The target is a CBM6 domain-containing protein from Streptosporangiales.

Target sequence: MGAVPVVGEATAAPEGYVFAYQGSPTWVLVTMTAARRPDAYEVDLTTRDGRKVKLGNMTVQDGRGTWGATIPVAVHDILVLRFHTPGRDLLARFS

Starting antibody Fv, with heavy (HC) and light (LC) chains each numbered sequentially: VH: QVQLVQSGAEVKKPGASVKVSCKASGYILLIDAIHWVRQAPGQGLEYMGWIRPSSDRTNYAQKFQGRVTMTRDTSISTVYMEVRRLRSDDTAVYYCATIDYYDAVWGQGTLVTVSS VL: DIVMTQSPSSLSASVGDRVTITCRASQNINKYIHWYQHEPGKAPKLLIYATSNLQGGVTSRFSGSGSGTDFTLTISTLQPEDFATYYCLQADSDRLTFGGGTKVDIK

Predicted complex (target, then binder):
């Protein structure tokens, strides 16, 4: 399972990466890498059948840092993770 | 596989409006923002703005604020871009596109001619 | 909006030449710049994303470099199919902006 890039709503340039690990439970690790970006995100996941799952709040410093969460679905069921801020959203699209 | 298909060419008079459609795979509209770009004859590419159909959020380039409206109808996997109060310098080919890390997909373009 | 100043506006070159095109941003855009090739009558084609990443299916004759405010697209060995107009696109903000374009003509 390779890294999944986190990109802005209007851009293709990665601002971080998601690593997903199949297990009991499945979990994700998010690494944010871009400077001069927000420090706080609400994170959710959409499954391939359209079900939305809240994963919690991610806090990083100066736009950079690492965050993790367990998820109640298998890796192959993940369609997209979304990272919400008041100003803009980011997403990580699973293939 | 992933495609954006636009509505056909249009001829309009100054002062009128035009609404260009862009039909996408339903999969795209769950995730991606749809961007609109135009090119007038003899000119460069000009960015107009984007819509994210999943949230109905929009962002318009400063030049087009107040004149452009982007909307969506997710039931038919389609977004629309409308330019109001057309002028002759709005004559251009209009493109819808994704700017996705994995795919960069562009529609075939829609020629809009504004002539008196 | 962020202004992208692209230069030169046009150039003439021969097959086999090395071609360099530059864009300067009005503010720091980190590495969030894309390069497009555009032929009349066709949709634009993405060549390079995020400064230096080659898009799939694009020949390795194309490369990109730079950071901050100054960015470069290079064509190492110009081929007949490469004469087109090239654009940079800034993608650091939600209001993307194109450079003015560089028309590359065969001498």
């Amino acid at each position: 399972m390779g890294a999944v890039p986190v990109v802005g709503e209007a851009t293709a340039a990665p601002e971080g990466y998601v690593f997903a690990y199949q297990g009991s439970p499945t979990w994700v690790l998010v690494t944010m890498t871009a400077a001069r970006r927000p420090d706080a995100y609400e994170v959710d996941l959409t499954t391939r059948d359209g079900r939305k799952v809240k994963l919690g709040n991610m806090t990083v410093q100066d736009g950079r840092g690492t965050w993790g969460a367990t998820i109640p679905v298998a890796v192959h069921d993940i369609l997209v993770l979304r990272f919400h801020t008041p100003g803009r959203d980011l997403l990580a699209r699973f293939s | 596989q992933v495609q954006l298909v636009q509505s056909g060419a249009e001829v309009k008079k100054p002062g009128a409006s035009v609404k260009v459609s862009c039909k996408a795979s339903g999969y795209i509209l769950l995730i991606d923002a749809i961007h609109w770009v135009r090119q007038a004859p003899g000119q460069g590419l000009e960015y107009m703005g984007w819509i994210r159909p999943s949230s109905d959020r929009t962002n318009y380039a400063q030049k087009f604020q107040g004149r452009v409206t982007m909307t969506r109808d997710t039931s038919i996997s389609t977004v629309y871009m409308e330019v109001r109060r057309l002028r002759s310098d709005d004559t251009a080919v209009y493109y819808c596109a994704t700017i996705d890390y994995y795919d960069a997909v562009w529609g075939q373009g829609t020629l809009v001619t504004v002539s008196s | 909006d962020i202004v992208m100043t692209q230069s030169p506006s046009s150039l003439s070159a021969s097959v086999g030449d090395r071609v360099t095109i530059t864009c300067r941003a009005s503010q720091n855009i980190n590495k969030y710049i894309h390069w497009y090739q555009h032929e009349p009558g066709k949709a634009p084609k993405l060549l390079i994303y995020a400064t230096s990443n080659l898009q799939g299916g694009v020949t390795s004759r194309f490369s990109g470099s730079g950071s901050g405010t100054d960015f470069t697209l290079t064509i190492s060995t110009l081929q007949p199919e490469d004469f087109a107009t090239y654009y940079c696109l800034q993608a650091d903000s939600d209001r993307l902006t194109f450079g003015g374009g560089t028309k590359v003509d065969i001498k």

All structures, and all judgements of stronger, weaker or unchanged binding, are computed rather than measured.

## Variant 1: HC Y101F

In the starting design, the first reference, HC Tyr101 of CDR-H3 rests against target Pro5 and Ala12. According to the model, Y101F likely has no effect on binding, and the reference stays. Phenylalanine keeps both contacts and adds target Val7, suggesting that the hydroxyl is dispensable.

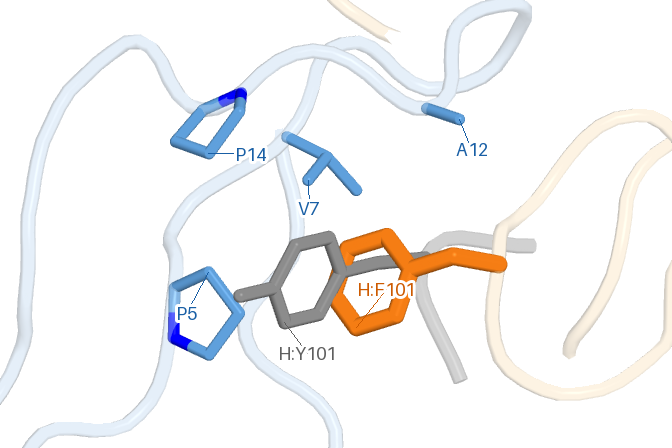
HC Y101F, with the old side chain gray, the new one orange, and target Pro5, Val7, Ala12 and Pro14 blue. Each close-up shows one of several predicted models, with close polar atoms joined by dashes; a bond that most other predictions lack is treated as absent in the text.

## Variant 2: LC N28W

LC Asn28 in CDR-L1 only grazes target Arg36. The N28W variant's predicted engagement with the target fades. Tryptophan cannot be placed reliably, so contacts do not explain the loss.

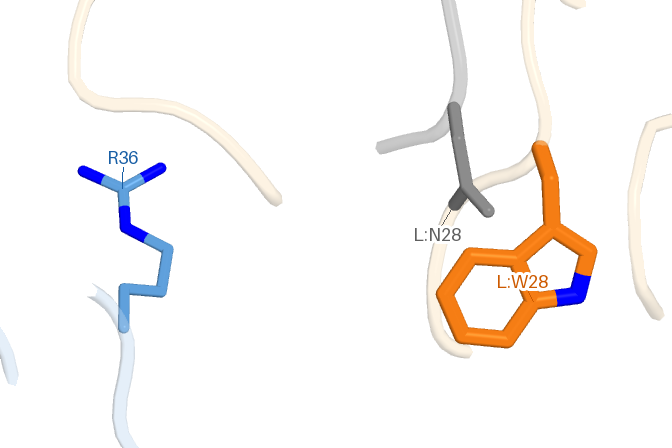
LC N28W beside target Arg36.

## Variant 3: HC D32S + HC R52F + LC A50F

HC Asp32 (CDR-H1) and HC Arg52 (CDR-H2) form salt bridges with target Arg93 and Glu9, respectively, while LC Ala50 (CDR-L2) meets target Ala13. With all three mutated, the reference is predicted to be outperformed, and this variant replaces it.

Both salt bridges disappear, and HC Ser32 scarcely reaches target Arg93. However, HC Phe52 lies against target Glu9 and Leu91, and LC Phe50 covers target Ala13 and Pro14. Aromatic packing may outweigh the lost charge pairs, although no mutation can be credited individually.

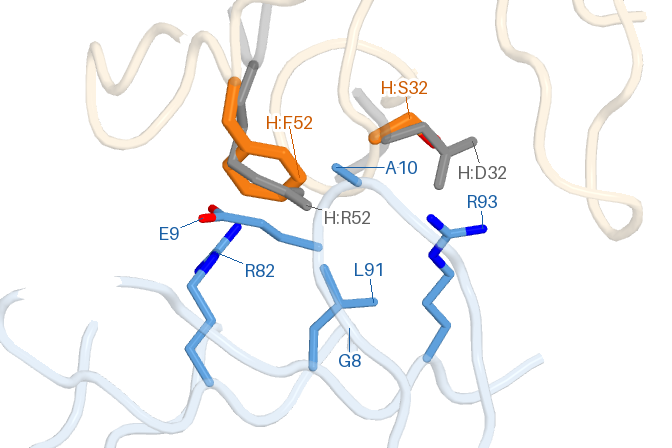
HC R52F + HC D32S near target Glu9, Leu91 and Arg93.

## Variant 4: HC R57Y

HC Arg57 in CDR-H2 forms salt bridges with target Glu9 and Asp89. With R57Y applied, binding is expected to be greatly reduced. Tyrosine has no dependable modelled position, but losing a positive charge between two carboxylates is a plausible cause.

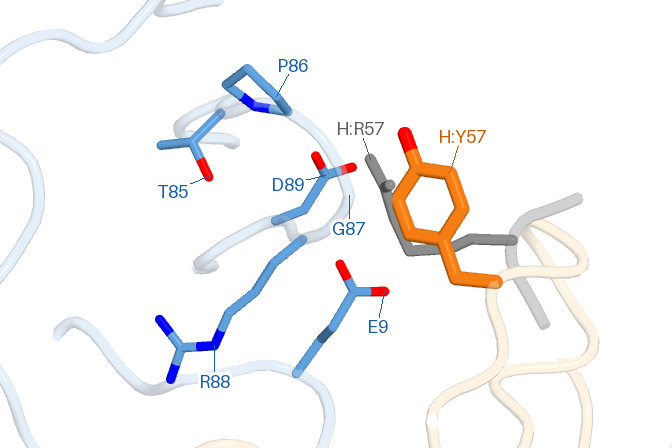
HC R57Y near target Glu9, Arg88 and Asp89.

## Variant 5: HC R57E + LC F50M + LC S93T

HC Arg57 pairs with target Glu9 and Asp89, LC Phe50 covers target Ala13 and Pro14, and LC Ser93 (CDR-L3) brushes target Thr11. The prediction marks this combination as probably a worse binder.

HC Glu57 contacts target Arg88 but brings negative charge close to target Glu9. LC Met50 meets target Ala12, and LC Thr93 remains peripheral. Repulsion may contribute, though its effect is not isolated.

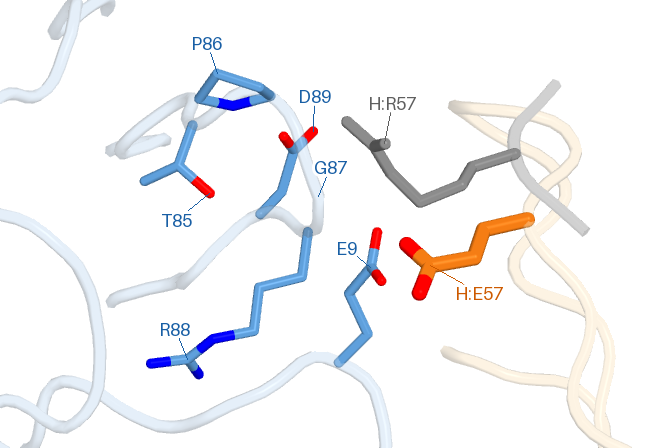
HC R57E near target Glu9, Arg88 and Asp89.

## Variant 6: HC Y101D

In the current reference, HC Tyr101 only skims target Ala12. With Y101D, computed binding comes out weaker. Aspartate makes marginal contact with target Pro5 and Val7, nonpolar neighbors that probably offer little compensation for desolvating a charge.

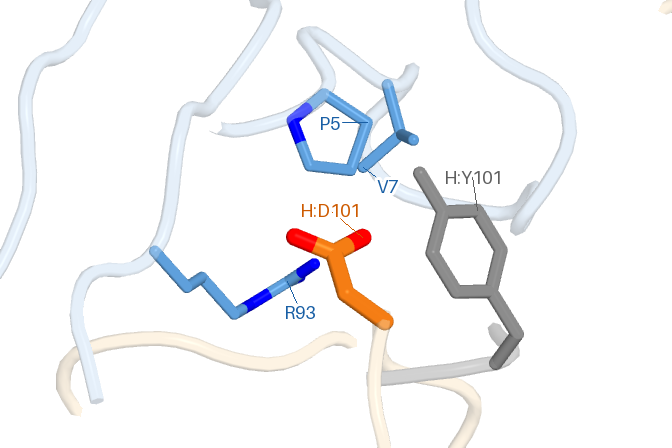
HC Y101D near target Pro5, Val7 and Arg93, with the old binder superposed on the new pose.

## Variant 7: LC D92Y

LC Asp92 in CDR-L3 makes only glancing contact with target Thr11. From what the model says, D92Y likely enhances binding, and it enters the reference. Tyrosine hydrogen-bonds to the backbone of target Arg36 and lies against target Arg37, to which its own backbone also bonds. This fuller contact may explain the gain.

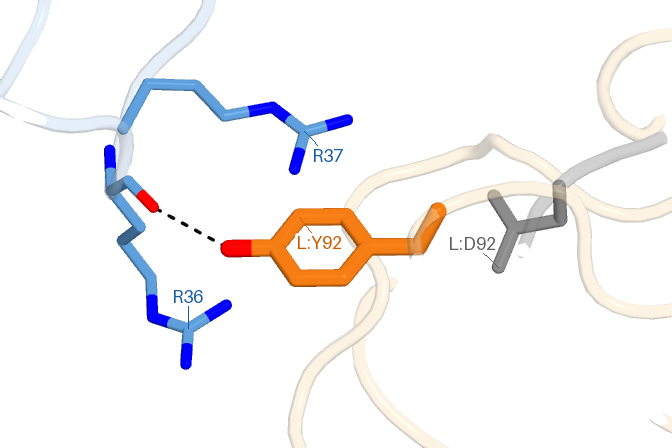
LC D92Y beside target Arg36 and Arg37.

## Variant 8: HC Y101F + LC Q55K + LC Y92D

HC Tyr101 grazes target Ala12, LC Gln55 (CDR-L2) has no persistent partner, and LC Tyr92 engages target Arg36 and Arg37. This variant's modelled engagement likely remains steady, so the reference is retained.

The pose shifts, HC Phe101 meets target Val7 and Ala12, and LC Lys55 stays unengaged. LC Asp92 forms a salt bridge with target Arg36, which may help offset the lost tyrosine contacts.

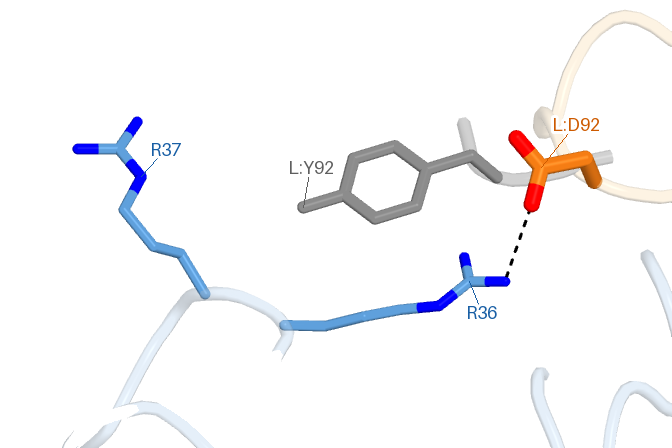
LC Y92D beside target Arg36 and Arg37.

## Variant 9: HC Y101L

Leucine replaces HC Tyr101, which lightly touches target Ala12. If Y101L goes ahead, the reference is predicted to be much the better binder. Leucine contacts target Pro5, Val7, Ala12 and Pro14, while hydrogen bonds elsewhere rearrange, including loss of one between LC Asn30 and the backbone of target Ala35. These changes do not readily explain so large a drop.

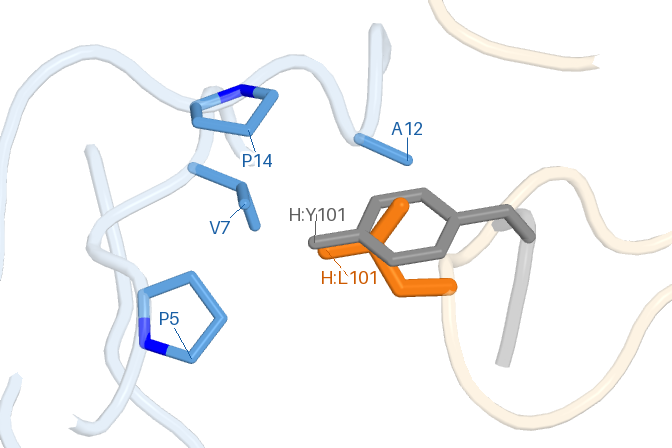
HC Y101L among target Pro5, Val7, Ala12 and Pro14, with the old binder superposed on the new pose.

## Variant 10: HC S55A + HC Y101I + LC Y92I

HC Ser55 (CDR-H2) hydrogen-bonds to target Glu9, HC Tyr101 skims target Ala12, and LC Tyr92 holds target Arg36 and Arg37. With these mutations applied, predicted binding is sharply reduced. The pose moves, and all three new residues make only faint contact. Lost hydrogen bonds at HC 55 and LC 92 may share the responsibility.

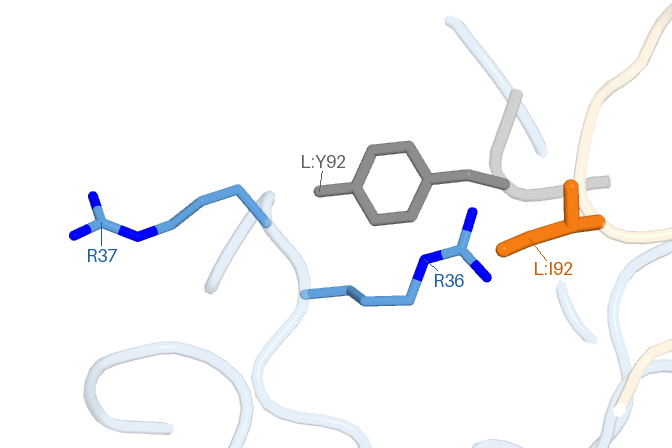
LC Y92I beside target Arg36 and Arg37.

## Variant 11: HC Y101I + LC F50A + LC Y92G

HC Tyr101 brushes target Ala12, LC Phe50 covers target Ala13 and Pro14, and LC Tyr92 engages target Arg36 and Arg37. The model rates this combination as probably a worse binder. In a shifted pose, HC Ile101 hardly reaches target Pro5 and Ala12, and neither LC replacement keeps a stable contact. Removing three rings plausibly costs useful packing.

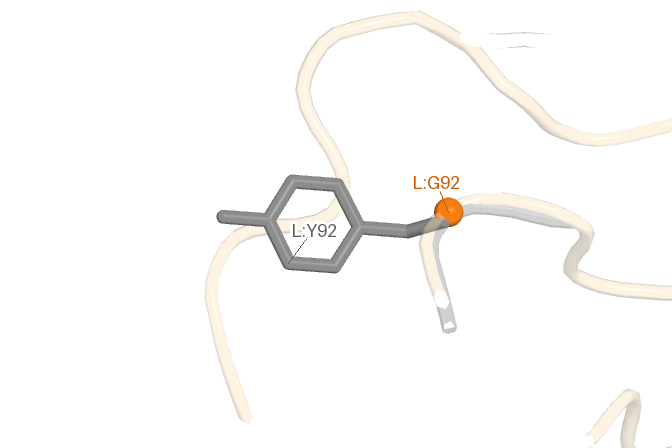
LC Y92G, with the old binder superposed on the new pose and no target residue near enough to draw.

## Variant 12: HC F52Y + HC R57G + HC D100I

HC Phe52 rests on target Glu9, HC Arg57 bridges target Glu9 and Asp89, and HC Asp100 (CDR-H3) contacts target Ala12. With these mutations, computed binding comes out far weaker than for the reference. HC Tyr52 keeps its contact, but HC Gly57 and HC Ile100 disengage. The missing salt bridges are a likely contributor, consistent with HC R57Y.

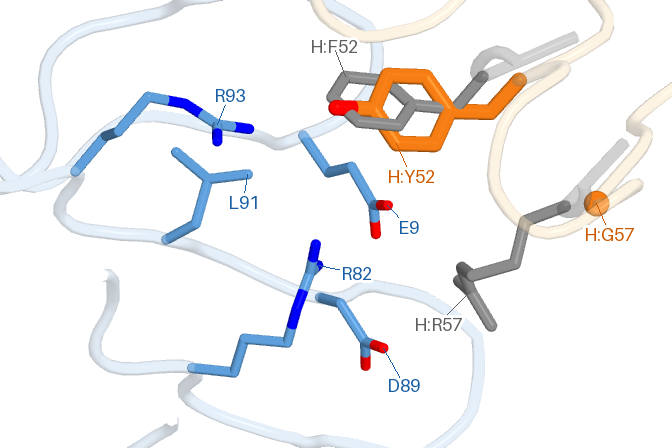
HC F52Y + HC R57G near target Glu9, Arg82, Asp89 and Leu91.

## Variant 13: HC Y101Q

HC Tyr101 still makes only slight contact with target Ala12. The model indicates that Y101Q likely enhances binding, and this variant becomes the reference.

Glutamine hydrogen-bonds to the backbone of target Ala12. The pose also shifts, bringing HC Tyr27 and HC Leu30 against target Leu79. A neutral, flexible amide may suit this site because it can satisfy a backbone group without placing charge among nonpolar side chains.

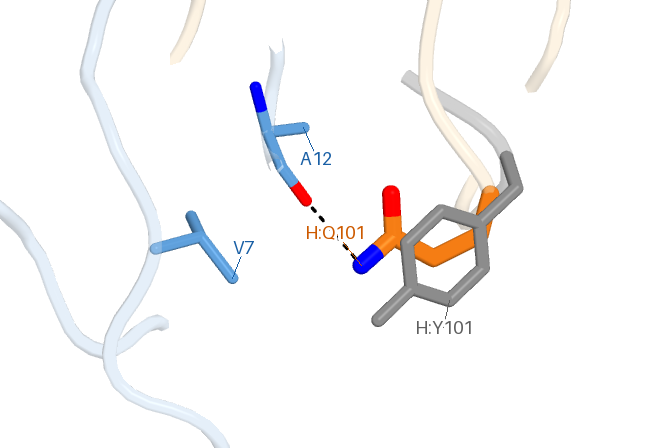
HC Y101Q near target Val7 and Ala12, with the old binder superposed on the new pose.

## Variant 14: HC A33S

HC Ala33 in CDR-H1 lightly touches target Glu9 and Ala10. The A33S variant's engagement is predicted to fade. Serine gains a hydrogen bond to the backbone of target Ala10, but HC Arg57 loses contacts with target Pro86 and Arg88, and HC Tyr102 its packing against target Arg93. These losses may outweigh the gains.

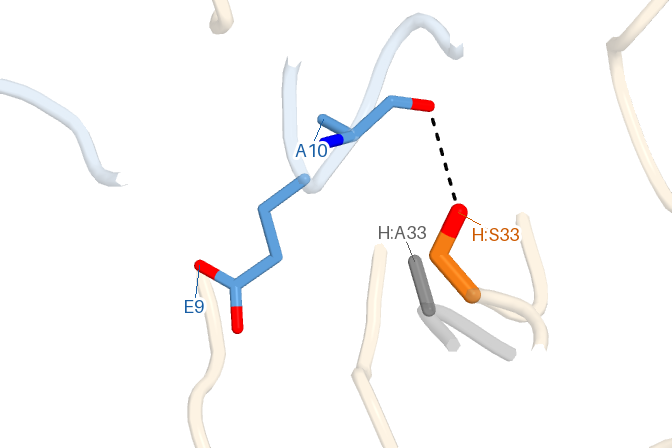
HC A33S beside target Glu9 and Ala10.

## Variant 15: HC Q101F

HC Gln101 hydrogen-bonds to the backbone of target Ala12. If Q101F is made, the reference is expected to remain the better binder. Phenylalanine merely grazes that residue, and its ring cannot replace the hydrogen bond, which supports a role for the amide.

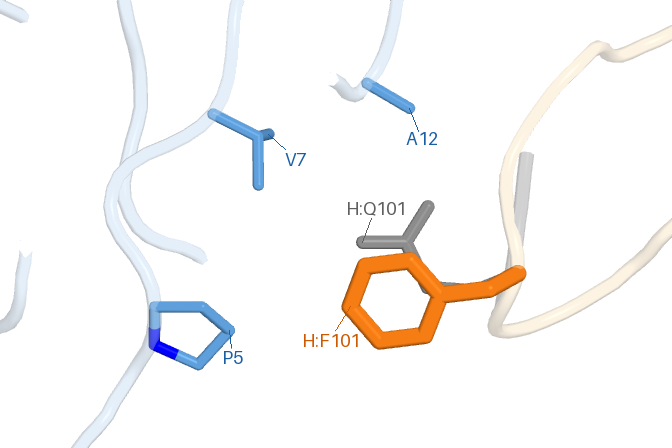
HC Q101F near target Pro5, Val7 and Ala12.

## Variant 16: HC F52Y

HC Phe52 lies against target Glu9 and Leu91. With F52Y applied, predicted binding is maintained, and the reference is unchanged. Tyrosine keeps both contacts, suggesting that the ring does the work and the hydroxyl adds little.

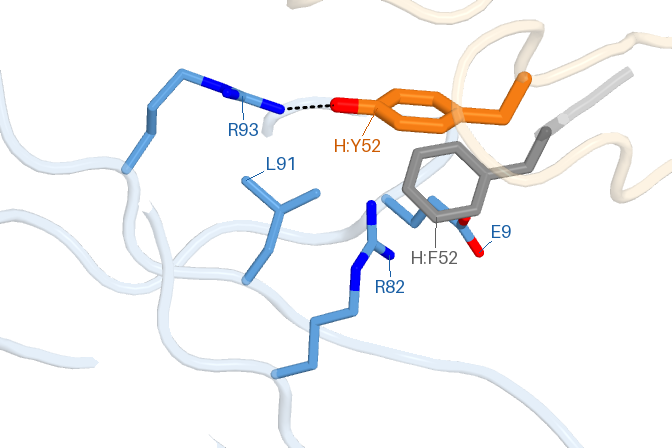
HC F52Y near target Glu9, Arg82, Leu91 and Arg93.

## Final design and target preferences

The best design carries HC D32S + HC R52F + HC Y101Q + LC A50F + LC D92Y. It is predicted to bind far better than the start, with moderate confidence in the modelled interface.

Final sequence: VH: QVQLVQSGAEVKKPGASVKVSCKASGYILLISAIHWVRQAPGQGLEYMGWIFPSSDRTNYAQKFQGRVTMTRDTSISTVYMEVRRLRSDDTAVYYCATIDQYDAVWGQGTLVTVSS VL: DIVMTQSPSSLSASVGDRVTITCRASQNINKYIHWYQHEPGKAPKLLIYFTSNLQGGVTSRFSGSGSGTDFTLTISTLQPEDFATYYCLQAYSDRLTFGGGTKVDIK

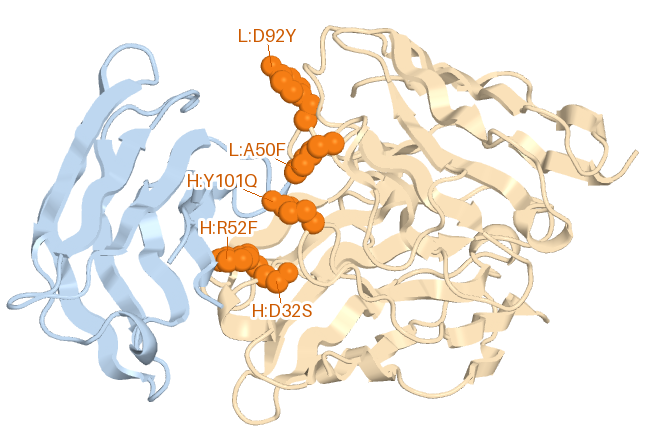
The final complex, with the target pale blue, the binder pale orange, and side chains that differ from the start as orange spheres.

The predictions favor arginine at HC 57, pairing with target Glu9 and Asp89, and glutamine at HC 101, reaching the backbone of target Ala12. They also favor tyrosine at LC 92 near target Arg36, although aspartate is tolerated in one combination. Aromatic rings appear to suit HC 52, against target Glu9 and Leu91, and LC 50, over target Ala13 and Pro14, but their benefit is inseparable from HC D32S. Further modelled contacts, untested by mutation, include HC Tyr27, HC Leu30 and HC Ile31 around target Leu79, and HC Tyr102 and HC Asp103 at target Arg93.

The predictions disfavor replacing HC Arg57, removing both LC rings, and introducing aspartate or leucine at HC 101, tryptophan at LC 28 or serine at HC 33. Extra packing or an added hydrogen bond does not by itself ensure better predicted binding, so each must be weighed against changes across the interface.